A phenylalanine on a loop of the target, a HeH/LEM domain-containing protein from Bacillus, lay among arginine, lysine and isoleucine side chains from the first helix of a 92-residue minibinder.

Target sequence: MKITNGSKTIDVTEKAYRVVYAPFGFKRVEDTGEAVQEAAVPVDLFDMTKEQLNKVNKSDIIAFLEQQGFEFDSSAKKEDLIKVVLGEE

Starting binder sequence: SKKELRREVKRELFKMARGFRKRLIDVVLNKASLKKYLKAKERLKREAVILVKKIAKKYGLSKKEEKKLIKSMIKYVDAMFEIAMPSYLRNQ

A model of the two together, with the target as the first chain:
Amino acid sequence: MKITNGSKTIDVTEKAYRVVYAPFGFKRVEDTGEAVQEAAVPVDLFDMTKEQLNKVNKSDIIAFLEQQGFEFDSSAKKEDLIKVVLGEE
Amino acid sequence: SKKELRREVKRELFKMARGFRKRLIDVVLNKASLKKYLKAKERLKREAVILVKKIAKKYGLSKKEEKKLIKSMIKYVDAMFEIAMPSYLRNQ
């Protein structure tokens, strides 16, 4: 997929965009060549409370943990993944 | 307290990881060759060791804790460079 920061355009996987580039202001480029504005996603889940993390999709929690590169069980229940983010594991 | 210490160490590691991602992105935006991309990865792994040792000293972490964090950050750098690799490098 193509992404841009407004100055340069690169081609990366969707996982690369979601995990690495999107937090640094890159946006998707549609087939029309126009940058797509996506809904804001919390950048730093480490600052969220347990209650706030319960409102975050499990897939977004997994993506955040993958971005950190730490070992975790991707098949774990959401509550257990939240414990990893909170530093309880 | 111990809980506050763990939280501060985690914030330091997160800050380090974010800085490493920024440097990877800069390498990609300068259109580095595969050789330069892999060289940047190895450089960041060496820097991760240095920075974790500074954190361990600052917060009084044991040698066991320090070794665990070094291993985790090296694994993070390897994973990050693999995940983030742009298509122009994957096709080489």

That residue was the target's Phe24, and the site extended from it to Asp11 on a strand and to Phe46 and Phe70 on other loops. Every structure and outcome here was computed, and none was measured. A script mutated the binder, and each variant was compared with its parent, the best design up to that point.

## Variant 1: positions 17 and 25

The first variant had threonine in place of Ala17, which grazed target Gln68, and methionine in place of Ile25, which nestled among target Val20, Tyr21, Phe24 and Phe26. It ranked worse and was dropped. No reliable complex emerged; flexible methionine may have suited the aromatic cluster less than branched isoleucine, although threonine could also have been responsible.

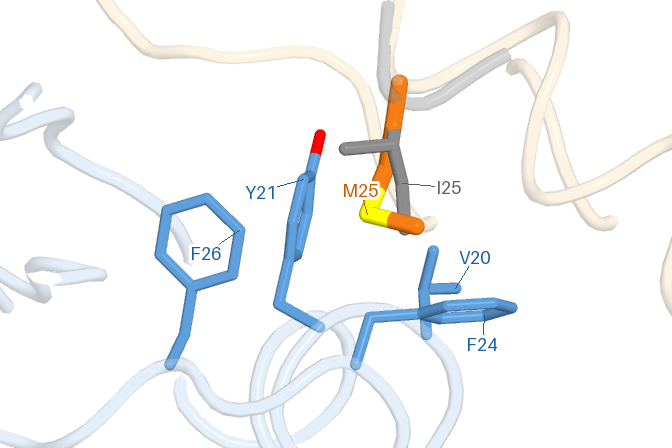
Methionine (orange) in place of Ile25 (gray), with target Val20, Tyr21, Phe24 and Phe26 in blue. Only one of the repeated predictions is pictured each time, with dashes for its possible hydrogen bonds; some don't hold up in repeat predictions, and the text doesn't count them.

## Variant 2: positions 10, 65, 68 and 76

Methionine stood in place of Lys10, which brushed target Val84 and Gly87, and serine in place of Tyr76, which covered target Gln67 to Gly69. Tyrosines replaced Glu65 and Lys68, both without lasting contacts. The variant came out ahead in the prediction and became the parent. Met10 met target Phe46, Phe70 and Gly87, plausibly a better setting for a nonpolar chain than for lysine. Ser76 hydrogen-bonded to the target's Gly69 backbone, while the new tyrosines made little or no contact.

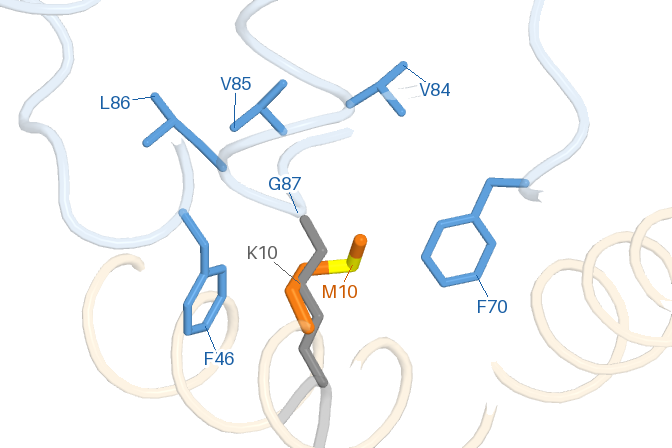
Methionine in place of Lys10, beside target Phe46, Phe70 and Gly87.

## Variant 3: positions 72 and 75

Helix 3 received methionine in place of Ser72, which skimmed target Glu71, and arginine in place of Lys75, which leaned on it. The pair was predicted to be advantageous and was kept. Arg75 stayed against Glu71, and Met72 reached target Phe70, probably shielding more of that ring from water.

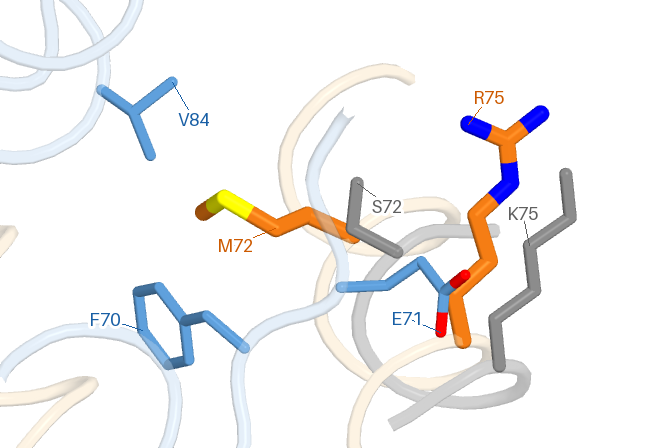
Arginine in place of Lys75 and methionine in place of Ser72, near target Phe70 and Glu71.

## Variant 4: positions 21, 22, 76 and 90

This variant had tyrosine in place of Arg21 and glutamate in place of Lys22, both neighbours of target Phe24. Methionine replaced Ser76, the partner of target Gly69, and lysine replaced Arg90, which grazed target Val12 and Thr13. It ranked far worse, and the parent stood. Tyr21 and Glu22 still touched Phe24, but Met76 lacked the serine's hydrogen bond and binder Met73 left target Phe70, suggesting a disturbed helix 3.

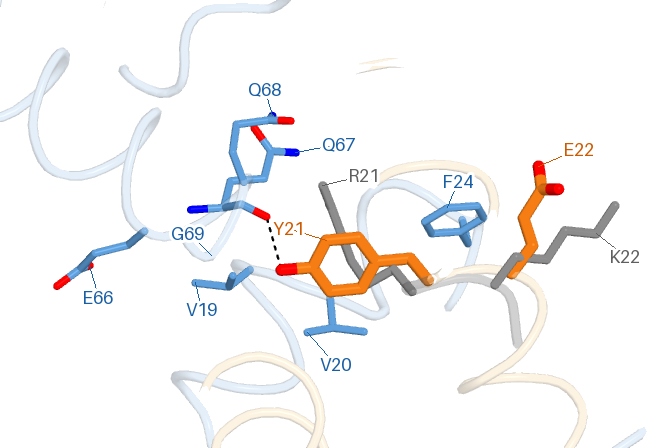
Tyrosine in place of Arg21 and glutamate in place of Lys22, near target Val20, Phe24 and Gln67.

## Variant 5: position 89

The sole mutation was isoleucine in place of Leu89, a helix 4 residue with no persistent target contact. It outperformed the parent in silico and was carried forward. Ile89 was equally detached, so its contacts did not explain the gain. Elsewhere, binder Arg7 engaged target Phe46, and binder Arg18 left target Phe24.

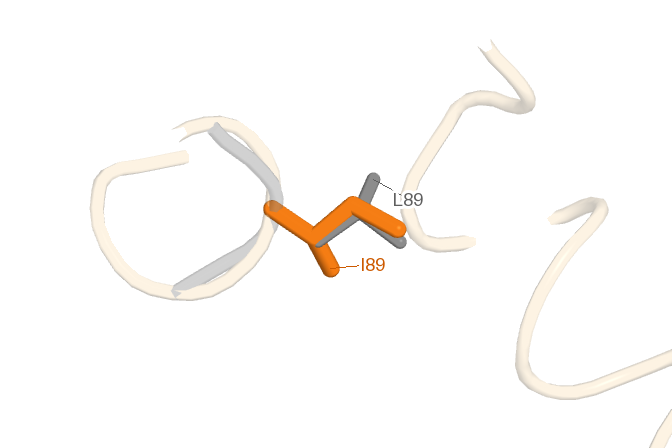
Isoleucine in place of Leu89, with no target residue near enough to draw.

## Variant 6: positions 7, 11, 72 and 84

Valine went in place of Arg7, which bonded to the target backbone at Phe46 and Met48, and leucine in place of Arg11, which formed a salt bridge with target Asp47. Serine replaced Met72, on target Phe70, and glycine replaced Ala84, on target Val20 and Tyr21. Predicted to be severely damaging, the set was discarded. The binder could not be placed reliably, perhaps because aliphatic side chains cannot supply the arginines' polar bonds.

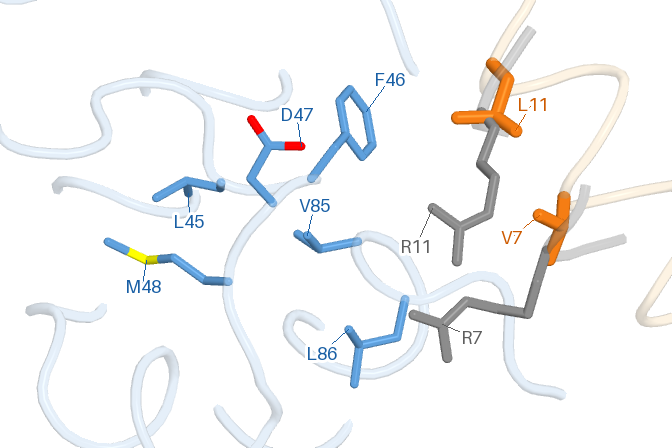
Valine in place of Arg7 and leucine in place of Arg11, near target Phe46, Asp47 and Met48.

## Variant 7: positions 17 and 25

Glutamine stood in place of Ala17, beside target Gln68, and valine in place of Ile25, in the target's aromatic cluster. The variant came out behind and was set aside. Gln17 rested on Gln68, but Val25 no longer reached target Val20, and binder Arg7 lost its bonds to the target backbone. The shorter valine may have underfilled the cluster.

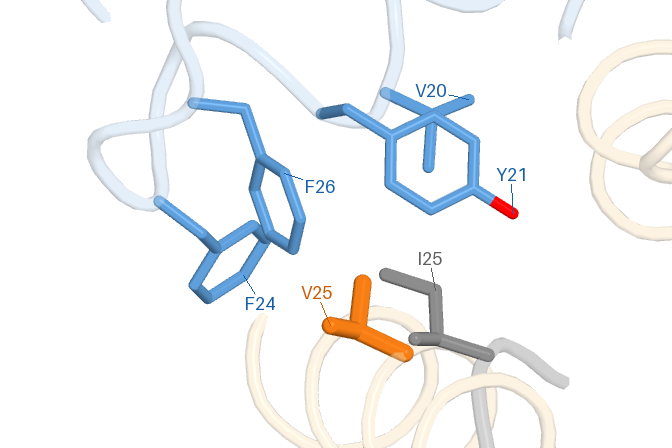
Valine in place of Ile25, among target Val20, Tyr21, Phe24 and Phe26.

## Variant 8: positions 7, 21, 29 and 76

Lysine in place of Arg7, methionine in place of Arg21 and tryptophan in place of Ser76 each altered a side chain bonded to the target backbone. Phenylalanine also replaced Leu29, which lay against target Lys8 and Phe26. This variant ranked far worse and was not kept. With no dependable model of the complex, lost hydrogen bonds and added bulk both remained possible causes.

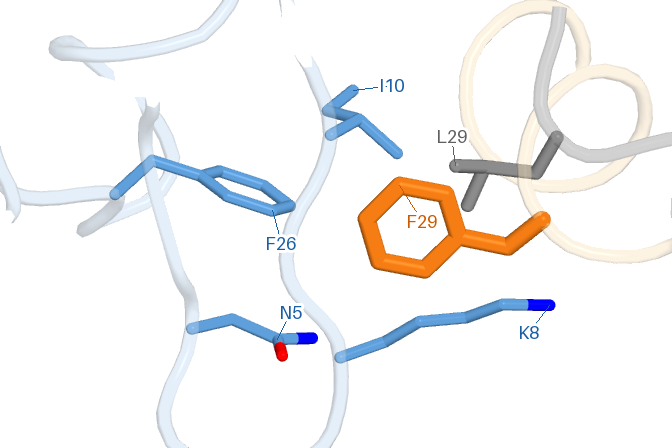
Phenylalanine in place of Leu29, near target Asn5, Lys8, Ile10 and Phe26.

## Variant 9: positions 6 and 21

Histidine went in place of Arg6, which brushed the target's C-terminal residues, and leucine in place of Arg21, which touched target Phe24 and bonded to the Val19 and Gln67 backbones. The pair greatly underperformed in silico and was dropped. His6 bonded to the target's Gly87 backbone. Leu21 touched target Val20 and Phe24 but had no side-chain donor for hydrogen bonds, a likely cost.

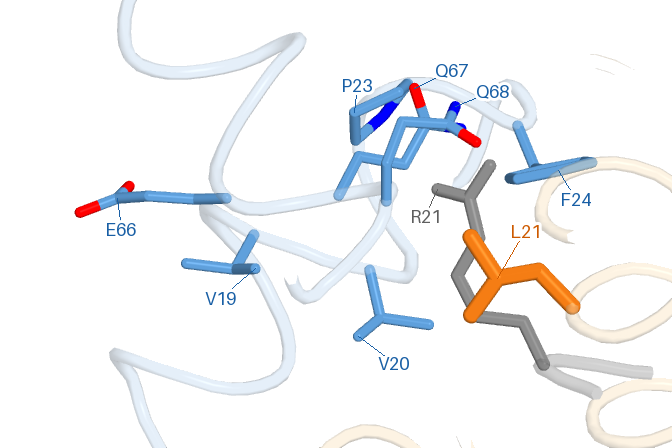
Leucine in place of Arg21, near target Val19, Val20, Phe24 and Gln67.

## Variant 10: positions 11, 29, 73 and 79

Proline stood in place of Arg11, the partner of target Asp47, and phenylalanine in place of Leu29, on target Lys8 and Phe26. Arginine replaced Met73, on target Phe70, and glycine replaced Ala79, which skimmed target Glu71. The result fell far behind the parent, which was retained. No trustworthy complex was obtained; proline and glycine both tend to destabilize helices and may have done so here.

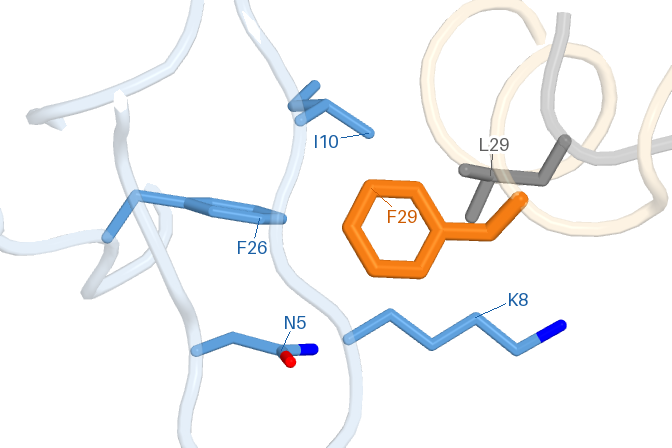
Phenylalanine in place of Leu29, beside target Lys8, Ile10 and Phe26.

## Variant 11: position 29

Phenylalanine in place of Leu29, against target Lys8 and Phe26, now appeared alone. It was predicted to bind much more weakly and was rejected. The ring kept leucine's contacts and added target Ile10, but binder Val28 lost Ile10 and binder Arg7 lost target Phe46. The larger side chain probably displaced its neighbour.

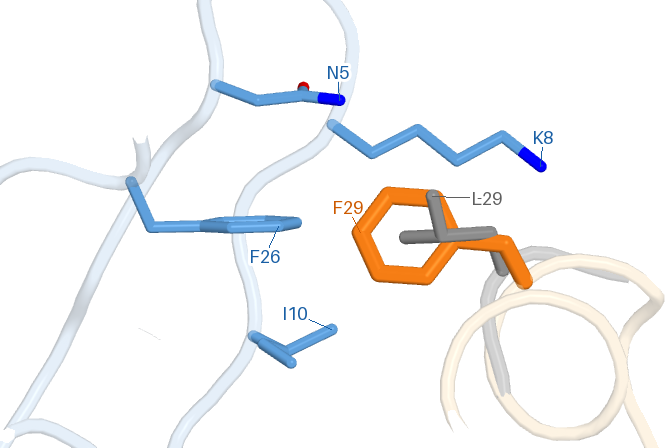
Target Lys8, Ile10 and Phe26 around phenylalanine in place of Leu29.

## Variant 12: positions 76 and 79

Tyrosine returned in place of Ser76, which bonded to target Gly69, with leucine in place of Ala79, at the edge of target Glu71. The variant ranked far worse and went no further. Leu79 rested on Glu71, and Tyr76 covered target Gly69 and Phe70 without the hydrogen bond. Binder Met72 lost Phe70, which suggested crowding.

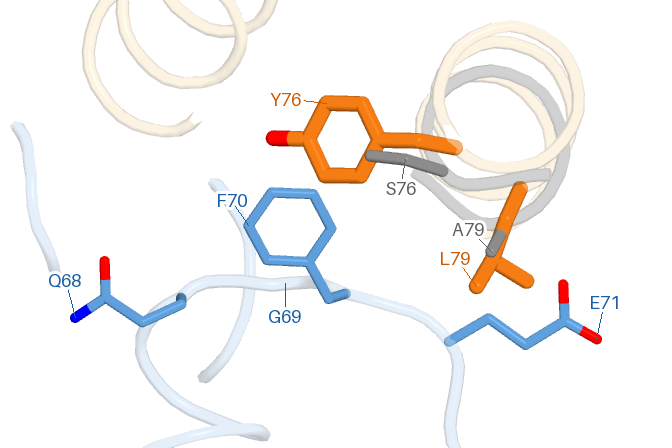
Tyrosine in place of Ser76 and leucine in place of Ala79, along target Gln68 to Glu71.

## Variant 13: positions 75 and 79

Lysine went in place of Arg75, by now without a steady partner, and asparagine in place of Ala79, which grazed target Glu71. The pair ranked better and gave the next parent. Lys75 formed a salt bridge with Glu71, while Asn79 hydrogen-bonded to Glu71 and the target's Gly69 backbone. These polar matches apparently outweighed the loss of binder Arg7's bonds to the target backbone.

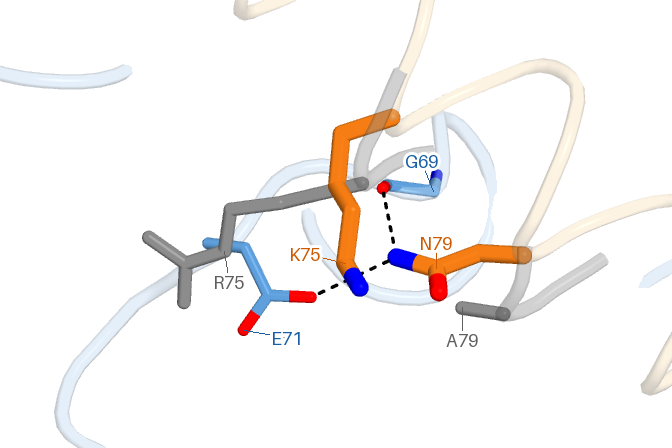
Asparagine in place of Ala79 and lysine in place of Arg75, near target Gly69 and Glu71.

## Variant 14: positions 80 and 84

Isoleucine stood in place of Met80, which touched target Gln67 and Gly69, and glycine in place of Ala84, which touched target Val20 and Tyr21. Together they were predicted to be advantageous and were retained. Ile80 lay on target Gln68 and Gly69, and Gly84 kept only the backbone hydrogen bond to Tyr21. A small resettling may have helped, since binder Arg6 and Arg7 gained bonds to the target backbone at Gly87 and Met48.

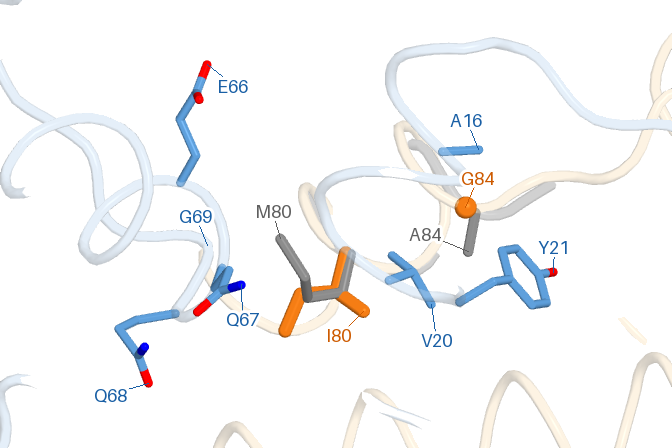
Isoleucine in place of Met80 and glycine in place of Ala84, near target Val20, Tyr21, Gln68 and Gly69.

## Variant 15: positions 22 and 86

Arginine went in place of Lys22, on target Phe24, and serine in place of Pro86, a loop residue skimming target Asp11, Val12 and Tyr21. The variant came out far behind in the prediction and was dropped. Arg22 kept Phe24, and Ser86 brushed target Thr13. Losing proline's rigidity may have loosened the loop leading to binder Ser87, which paired with Asp11.

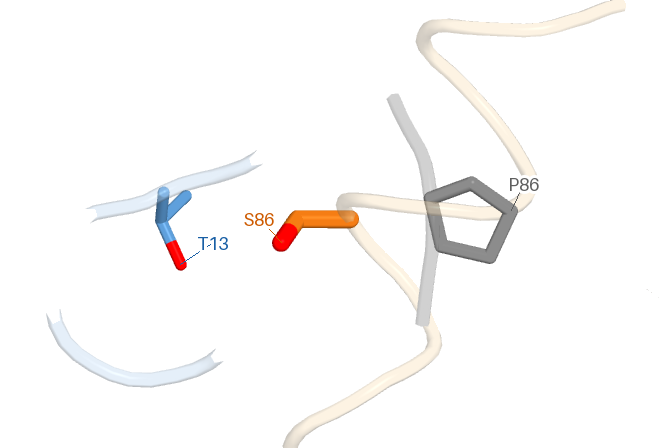
Serine in place of Pro86 near target Thr13, with the old binder overlaid on the new pose.

## Variant 16: position 6

Valine stood in place of Arg6, which hydrogen-bonded to the target's Gly87 backbone. The mutation was predicted to be strongly damaging and was not adopted. Val6 made no lasting contact, presumably being too short and nonpolar. Binder Arg7 and Asn79 also lost their bonds to target Met48 and Glu71.

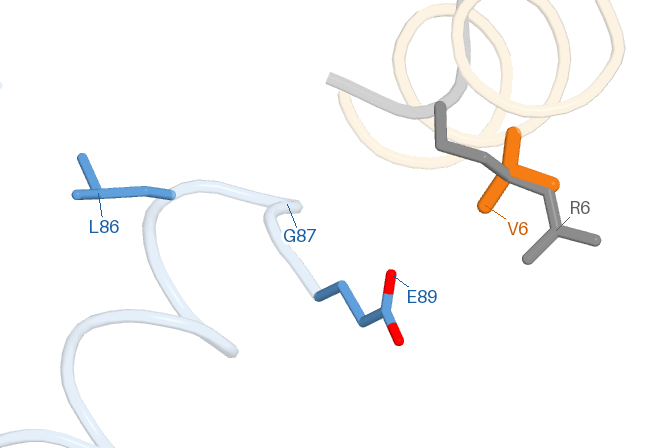
Valine in place of Arg6, near target Leu86, Gly87 and Glu89.

## The resulting design

Variant 14 was the best overall, ranking far better than the start, with a confidently predicted interface. It carried the new residues Met10, Tyr65, Tyr68, Met72, Ser76, Asn79, Ile80, Gly84 and Ile89, while position 75 had returned to lysine.

Final binder sequence: SKKELRREVMRELFKMARGFRKRLIDVVLNKASLKKYLKAKERLKREAVILVKKIAKKYGLSKKYEKYLIKMMIKSVDNIFEIGMPSYIRNQ

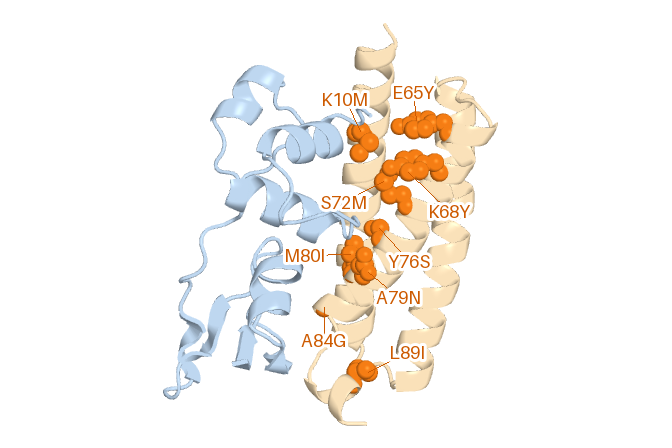
The final complex, with the target pale blue, the binder pale orange and side chains that differ from the start as orange spheres.

The predictions favored nonpolar side chains of fitting size on the target's aromatic patches. Binder Ile25 and Leu29 served the patch around target Phe24 and Phe26, and binder Met10, Phe14, Met72 and Met73 the one around Phe46 and Phe70. Around these, they favored polar partners for the target's backbone and acidic residues: binder arginines at 6, 7, 11 and 21, a small serine at 76, Lys75 and Asn79 facing target Glu71, and the unvaried Ser87 on target Asp11.

The clearest things to avoid, each tested alone, were phenylalanine at binder position 29 and valine at 6. Bulk at 76 and replacement of binder Arg11, Arg21, Ile25 or Pro86 were also disfavored, though only ever alongside other mutations.